User: The target is a helix-turn-helix transcriptional regulator from Eubacteriales.

Target sequence: MQYIETHYGEPVSLEVLSRSANISKSECLRCFKAALQTTPYQYLTGYRLSKAAALLENTDLPITQVADRVGFSQLSHFGKQFKEKTGITPSQYRKKSCGSCF

Starting nanobody, numbered sequentially along the chain: QVQLVESGGGSVQAGGSLRLSCAASGYTSGIKAMGWFRQAPGKEREGVAALNRENGNTYYADSVKGRFTVSLDNAKNTVYLQMNSLKPEDTALYYCAALVLRRGPSGPSYLSVYWGQGTQVTVSA

The predicted pose of the binder on its target:
């Protein structure tokens, strides 16, 4: 059995190891995109941002380490994507999620 | 790791039906979508059908719409492809695939695609 494994990052990249010679990464991605109603890249990004939100709530990790731990290689991209998903910056999210803090 | 085992292939005459099964084992809780692909001799592997495990959404290639149905039995971790009104053009090696969300204990999450070994479907005129 062979598998295709996609690691982290932006964009999603597929390394095809197959029992047949004529498989396309784009065809694999297209079919799963249709079923997910979003790209595999966007699906993974959303999951990673949810994990980041949990880290912001439950730890004191610096924002840079939160981004790194969930798989973002650039802090600016993490901040942009996090704000796009949640409506606020990672720093603002941490302040808001500290419900009994000042 | 995920293992996928296809079954149900065989030979039928045009107009006939077959039902393919793909049983998943191993790290099945990470499976987010499953799909069927096929490859005829001398051609690239093409997508046939896919199913989103989280919400049941499905995709079908235009060439099989209305004839093929993908479904999932979550209790058995098994995806099926019901193939009706088969045509000689459907002759191919059919592969099951799973899109799996992987998590390392201390590393970031990532996506993997796992493949079965394939099951042959032959449709004679």

Expert: The structures and outcomes I describe are computed predictions, plausible but untested by experiment.

User: What do the binder swaps P108→N, L111→D and S112→G in CDR3 do?

Expert: The variant is predicted to bind far more weakly. Originally, P108 rests on target V70 and G71, L111 on target P40 and L44, and S112 on target E5. The variant has no reliable pose. Placing charged aspartate against a nonpolar patch is a plausible cause, though this step doesn't isolate it.

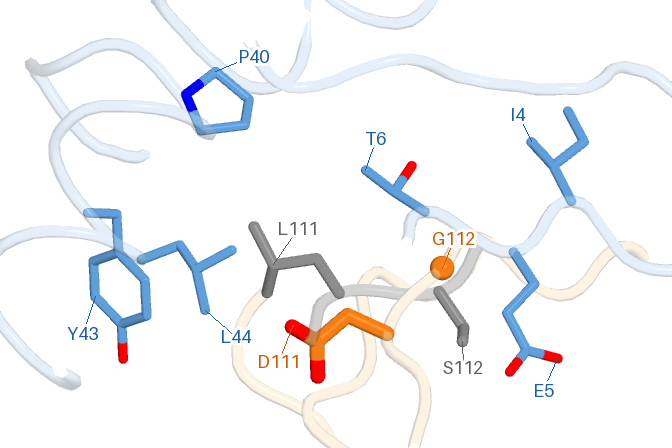
L111→D and S112→G, laid onto the earlier pose near target E5, P40 and L44, with old side chains gray, new ones orange and target residues blue. The close-ups each come from a single predicted structure, whose polar contacts are dashed; the description keeps to bonds found in a majority of the models.

User: What about R103→E, also in CDR3?

Expert: It is predicted to bind far more tightly and becomes the template, the design that further swaps build on. Arginine hydrogen-bonds to target Y47. Glutamate keeps that bond, packs against the ring and forms a salt bridge with target K51 as the pose shifts. Offering that lysine an opposite charge probably explains the gain.

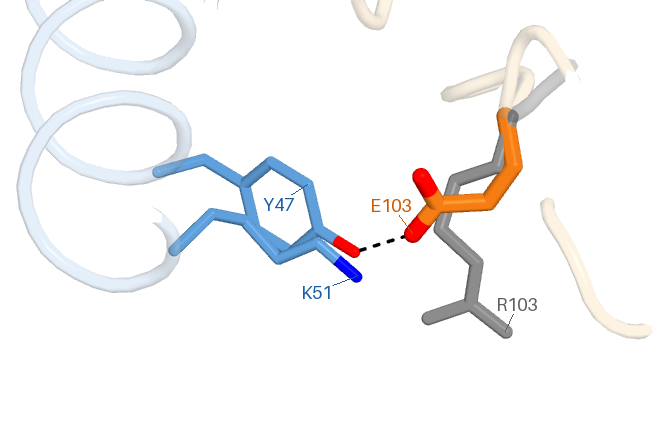
R103→E beside target Y47 and K51.

User: And L99→P, G107→S and L111→V in that loop?

Expert: Much weaker binding is predicted. In the template, L99 covers target F32 and L36, G107 grazes target R69, and L111 meets target P40 and L44. The variant cannot be placed with confidence. Proline may distort the loop, and valine may fall short of its partners.

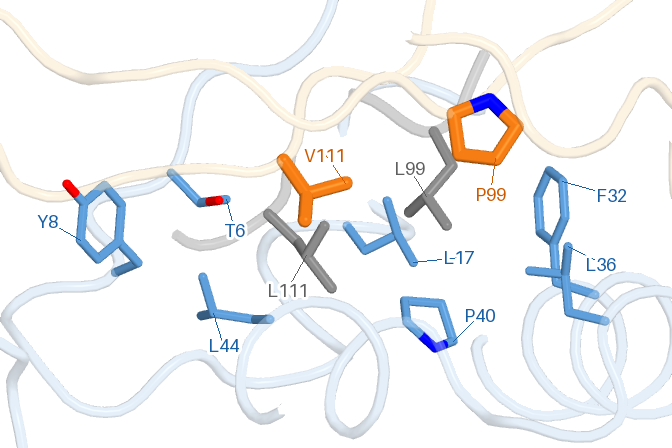
L111→V and L99→P with target F32, L36, P40 and L44.

User: Suppose E54→A in CDR2 comes with E103→R and S109→P in CDR3?

Expert: That design is predicted to bind far more weakly. Alanine loses the hydrogen bond and packing with target Y43, while proline adds contact with target V70. Arginine replaces the salt bridge with a like charge near target K51, a likely penalty given the earlier step at this position.

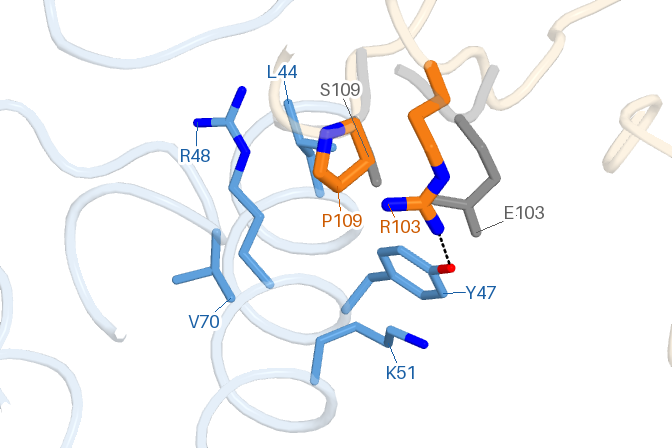
S109→P and E103→R near target Y47, K51 and V70.

User: What does S109→P do alone?

Expert: Predicted binding is about the same, so the template keeps serine. Proline retains the packing on target Y47 and the backbone hydrogen bond to target R48. It also lies against target R48, K51 and V70, without evident benefit. This points to the other swaps as the cause of the previous loss.

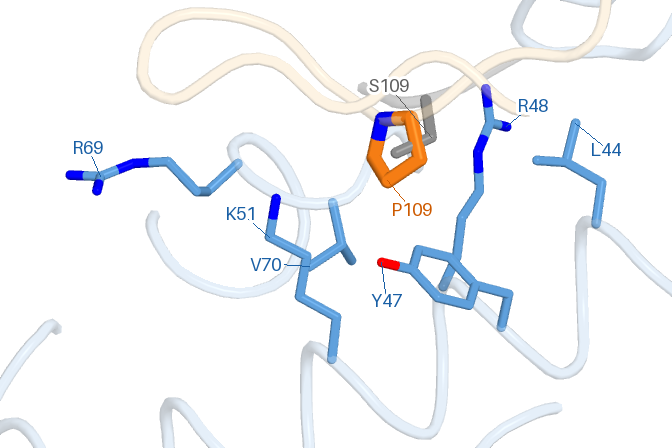
S109→P among target Y47, R48, K51 and V70.

User: How does L51→S in CDR2 fare?

Expert: It is predicted to bind more weakly. Leucine only brushes target A35, and serine has no lasting contact, so the contacts explain little. The pose shifts, and leucine may help support the nanobody's own fold.

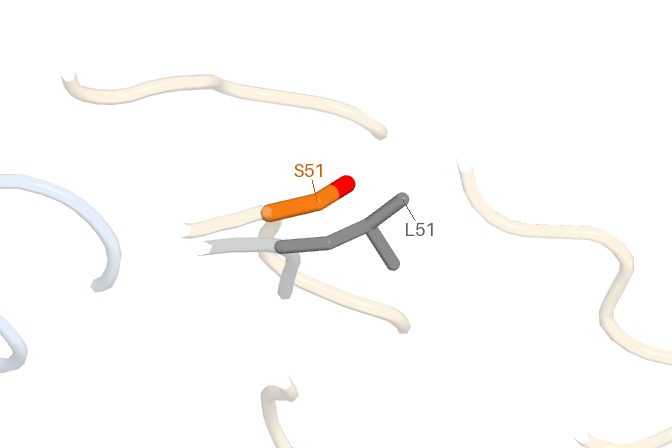
L51→S, with no target residue close enough to draw.

User: What about G35→L in CDR1, with P108→E and S112→G?

Expert: The prediction is weaker binding. Leucine reaches target C31, F32 and A35, but the pose shifts and binder A33 loses target F32. Glutamate gives up proline's packing on target V70 and G71, while position 112 makes little contact either way. The losses seem to outweigh the added packing.

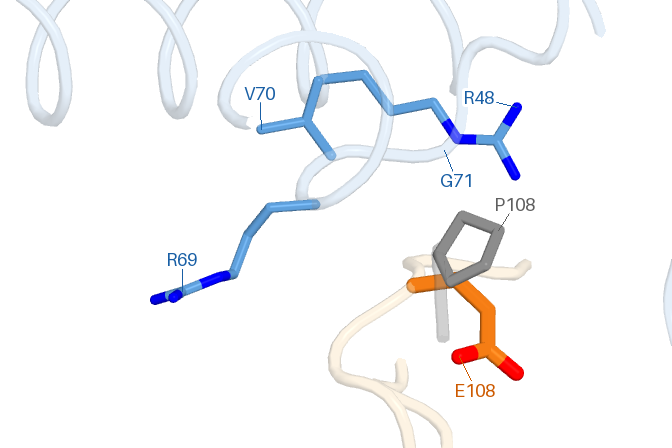
P108→E near target R69, V70 and G71.

User: And L101→I in CDR3?

Expert: Binding is predicted to stay roughly level, and the template stands. Leucine touches target Y47, whereas isoleucine also reaches target Y43 and L44. Meanwhile, binder E54 loses its packing on target Y43 and binder F37 on target E27, which may offset the broader contact.

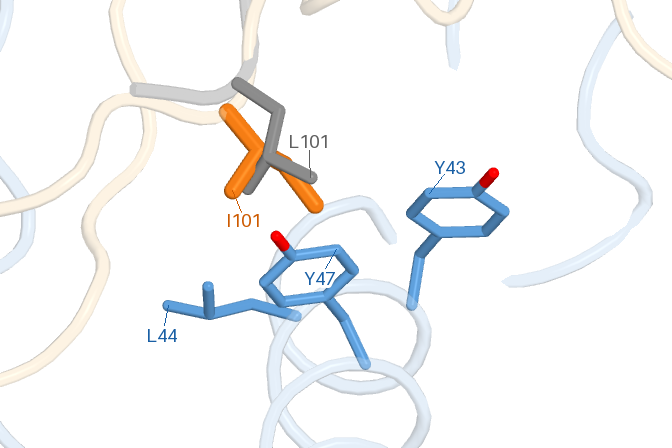
L101→I beside target Y43, L44 and Y47.

User: What happens with E54→P, plus Y110→V and Y114→H in CDR3?

Expert: Together they are predicted to make the nanobody bind far more weakly. Proline loses the hydrogen bond and packing with target Y43, and nearby binder N52 loses its bond to the backbone of target A35. Positions 110 and 114 have little or no target contact before or after, so suspicion falls on CDR2, without proof.

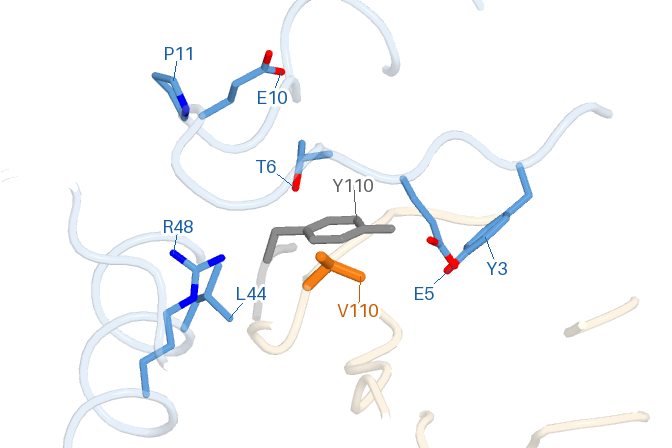
Y110→V near target L44 and R48.

User: What about Y114→N by itself?

Expert: It leaves predicted binding essentially unchanged and isn't kept. Neither side chain holds a steady contact with the target in this template, which probably explains the tolerance.

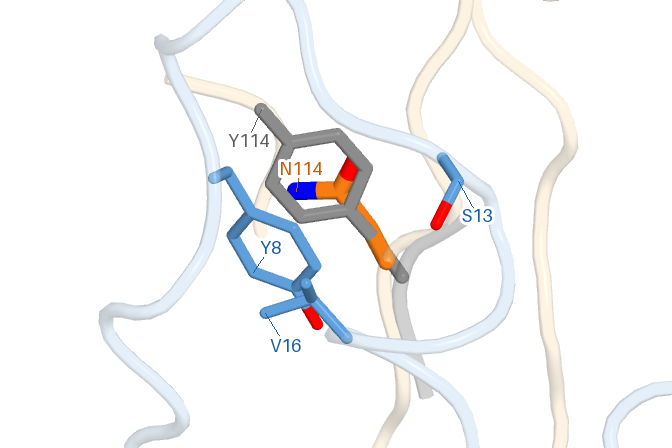
Y114→N with target Y8, S13 and V16.

User: Suppose K32→Q in CDR1 joins L101→I and V113→I in CDR3?

Expert: This variant is predicted to bind more tightly, and all three swaps enter the template. Glutamine keeps lysine's packing on target Y43 and adds a hydrogen bond to it. I101 again spans target Y43, L44 and Y47, while position 113 keeps target C28 and trades target F32 for L29. Since L101→I was neutral alone, the gain probably involves one or both other swaps.

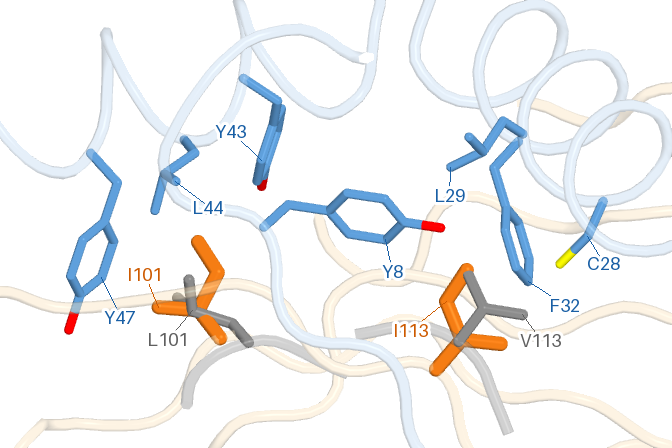
V113→I and L101→I with target C28, L29, Y43, L44 and Y47.

User: How about N52→V in CDR2, with R102→E and P108→A in CDR3?

Expert: Weaker binding is expected. Valine packs against target A35 and L36, which asparagine only skims, and position 102 has no steady contact in either form. Alanine exchanges proline's packing on target V70 and G71 for a backbone hydrogen bond with target R69, perhaps a poor trade. Binder N57 also loses its bond to the backbone of target A35.

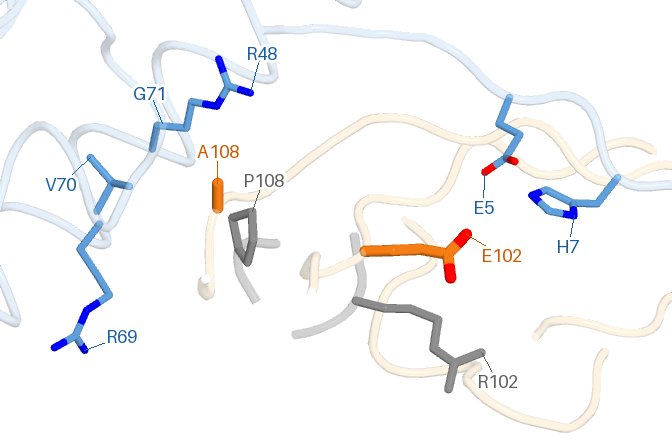
P108→A and R102→E with target R69, V70 and G71.

User: What do Q32→F, Y59→M and E103→Y do, one in each CDR?

Expert: The result is predicted to bind far more weakly. With no trustworthy pose, only the old contacts offer clues. Q32 hydrogen-bonds to target Y43, Y59 to target R30, and E103 pairs with target K51. Phenylalanine and methionine are poor substitutes for such bonding, and tyrosine lacks the charge, so each could contribute.

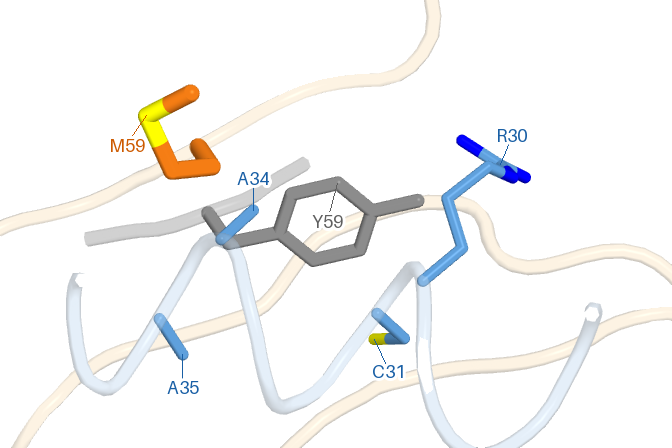
Y59→M near target R30, C31, A34 and A35.

User: And N52→V and R102→E with S109→P?

Expert: Tighter binding is predicted, and the template takes all three. Valine again settles against target A35 and L36, and E102 has no steady partner. Proline keeps serine's contacts and adds packing on target R48 and K51. S109→P was neutral on an earlier template, so no single swap earns the credit. The contrast does suggest that P108→A hurt the related trio.

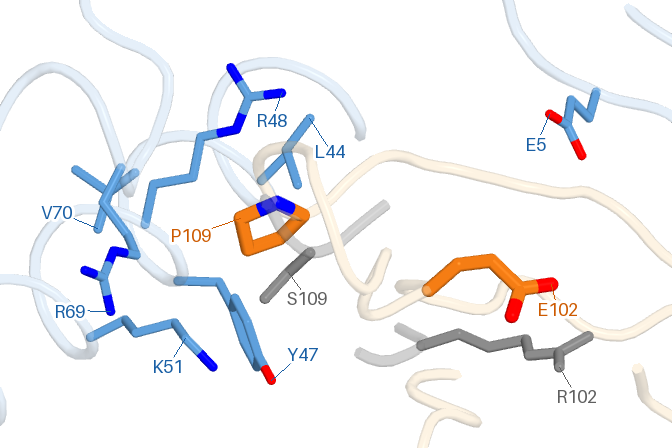
S109→P and R102→E with target Y47, R48 and K51.

User: What about E103→Y, P108→E and S112→H in CDR3?

Expert: This combination is predicted to bind much more weakly. It removes the salt bridge to target K51, the proline against target V70 and G71, and the serine against target E5. No dependable pose emerges, though losing E103 or P108 also accompanies earlier setbacks.

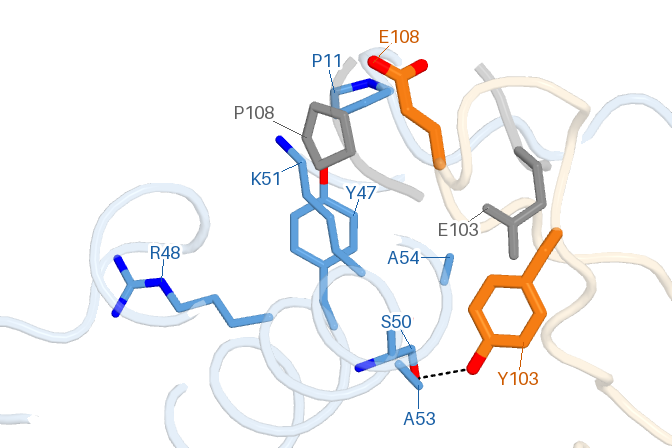
P108→E and E103→Y with target Y47, R48 and K51.

User: How does L111→Q fare?

Expert: Predicted binding is far weaker. Leucine nestles among target I4, P40, Y41 and L44. Glutamine keeps P40 and L44 and hydrogen-bonds to the P40 backbone, but loses the other two. Nearby, binder I113 loses its packing on target I4 and its backbone bond with target E5. A new hydrogen bond apparently cannot repay the lost hydrophobic fit.

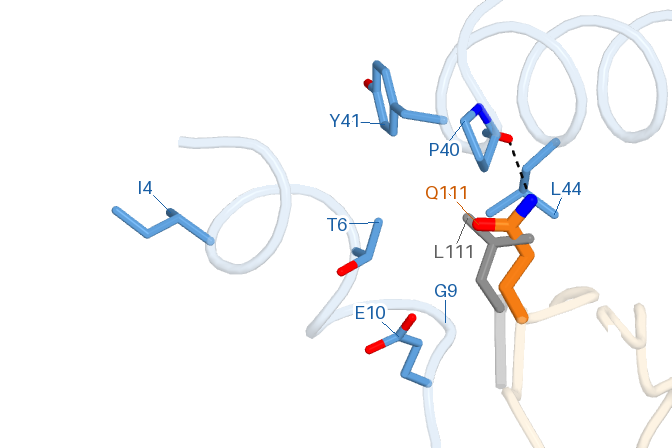
L111→Q among target I4, P40, Y41 and L44.

User: And L111→I?

Expert: It is predicted to bind more weakly. Isoleucine retains target P40 and L44 but misses target I4 and Y41. It is similarly hydrophobic but branches nearer the backbone, so shape seems to matter here too.

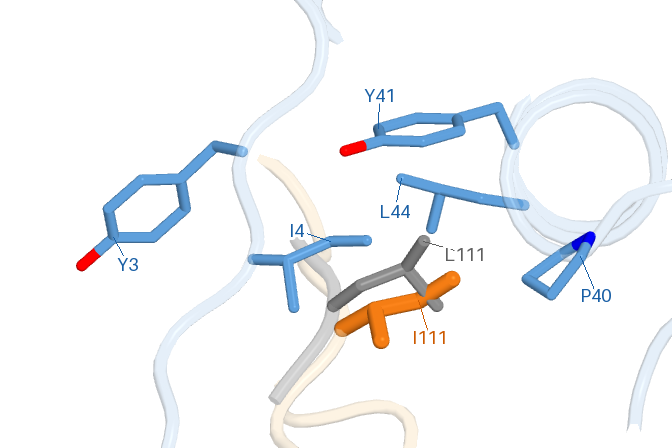
L111→I among target I4, P40, Y41 and L44.

User: Which design is best overall, and what does this target want?

Expert: The best carries K32→Q, N52→V, L101→I, R102→E, R103→E, S109→P and V113→I, and is predicted to bind far more tightly than the start, with a confidently modelled interface.

Its sequence is: QVQLVESGGGSVQAGGSLRLSCAASGYTSGIQAMGWFRQAPGKEREGVAALVRENGNTYYADSVKGRFTVSLDNAKNTVYLQMNSLKPEDTALYYCAALVIEEGPSGPPYLSIYWGQGTQVTVSA

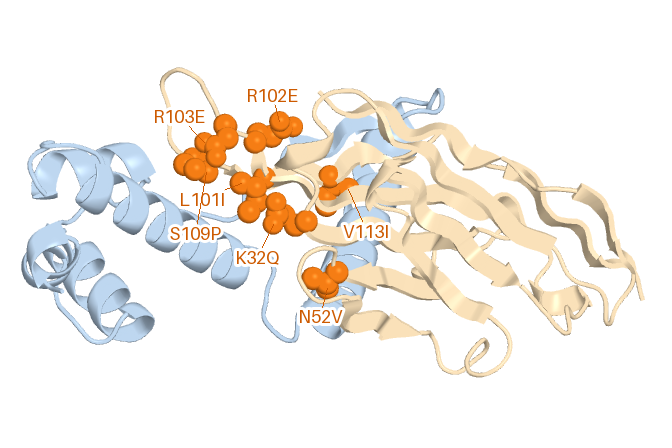
The final complex, with the target pale blue, the binder pale orange and side chains that differ from the start as orange spheres.

The predictions most clearly favor glutamate at binder position 103, opposite target K51, and leucine at 111, against target I4, P40, Y41 and L44. Combined swaps give less direct support to P108 against target V70 and G71, hydrogen-bonding Q32 and E54 at target Y43, and Y59 at target R30.

Nonpolar binder residues V52, L99, I101, P109 and I113 supply further packing. Framework F37 and W115 also carry contacts, though no step tests them.

The predictions argue against a positive charge at 103, polar or beta-branched residues at 111, and serine at 51. Every combination that replaces E54 or P108 is also predicted to bind more weakly, so those two are best kept.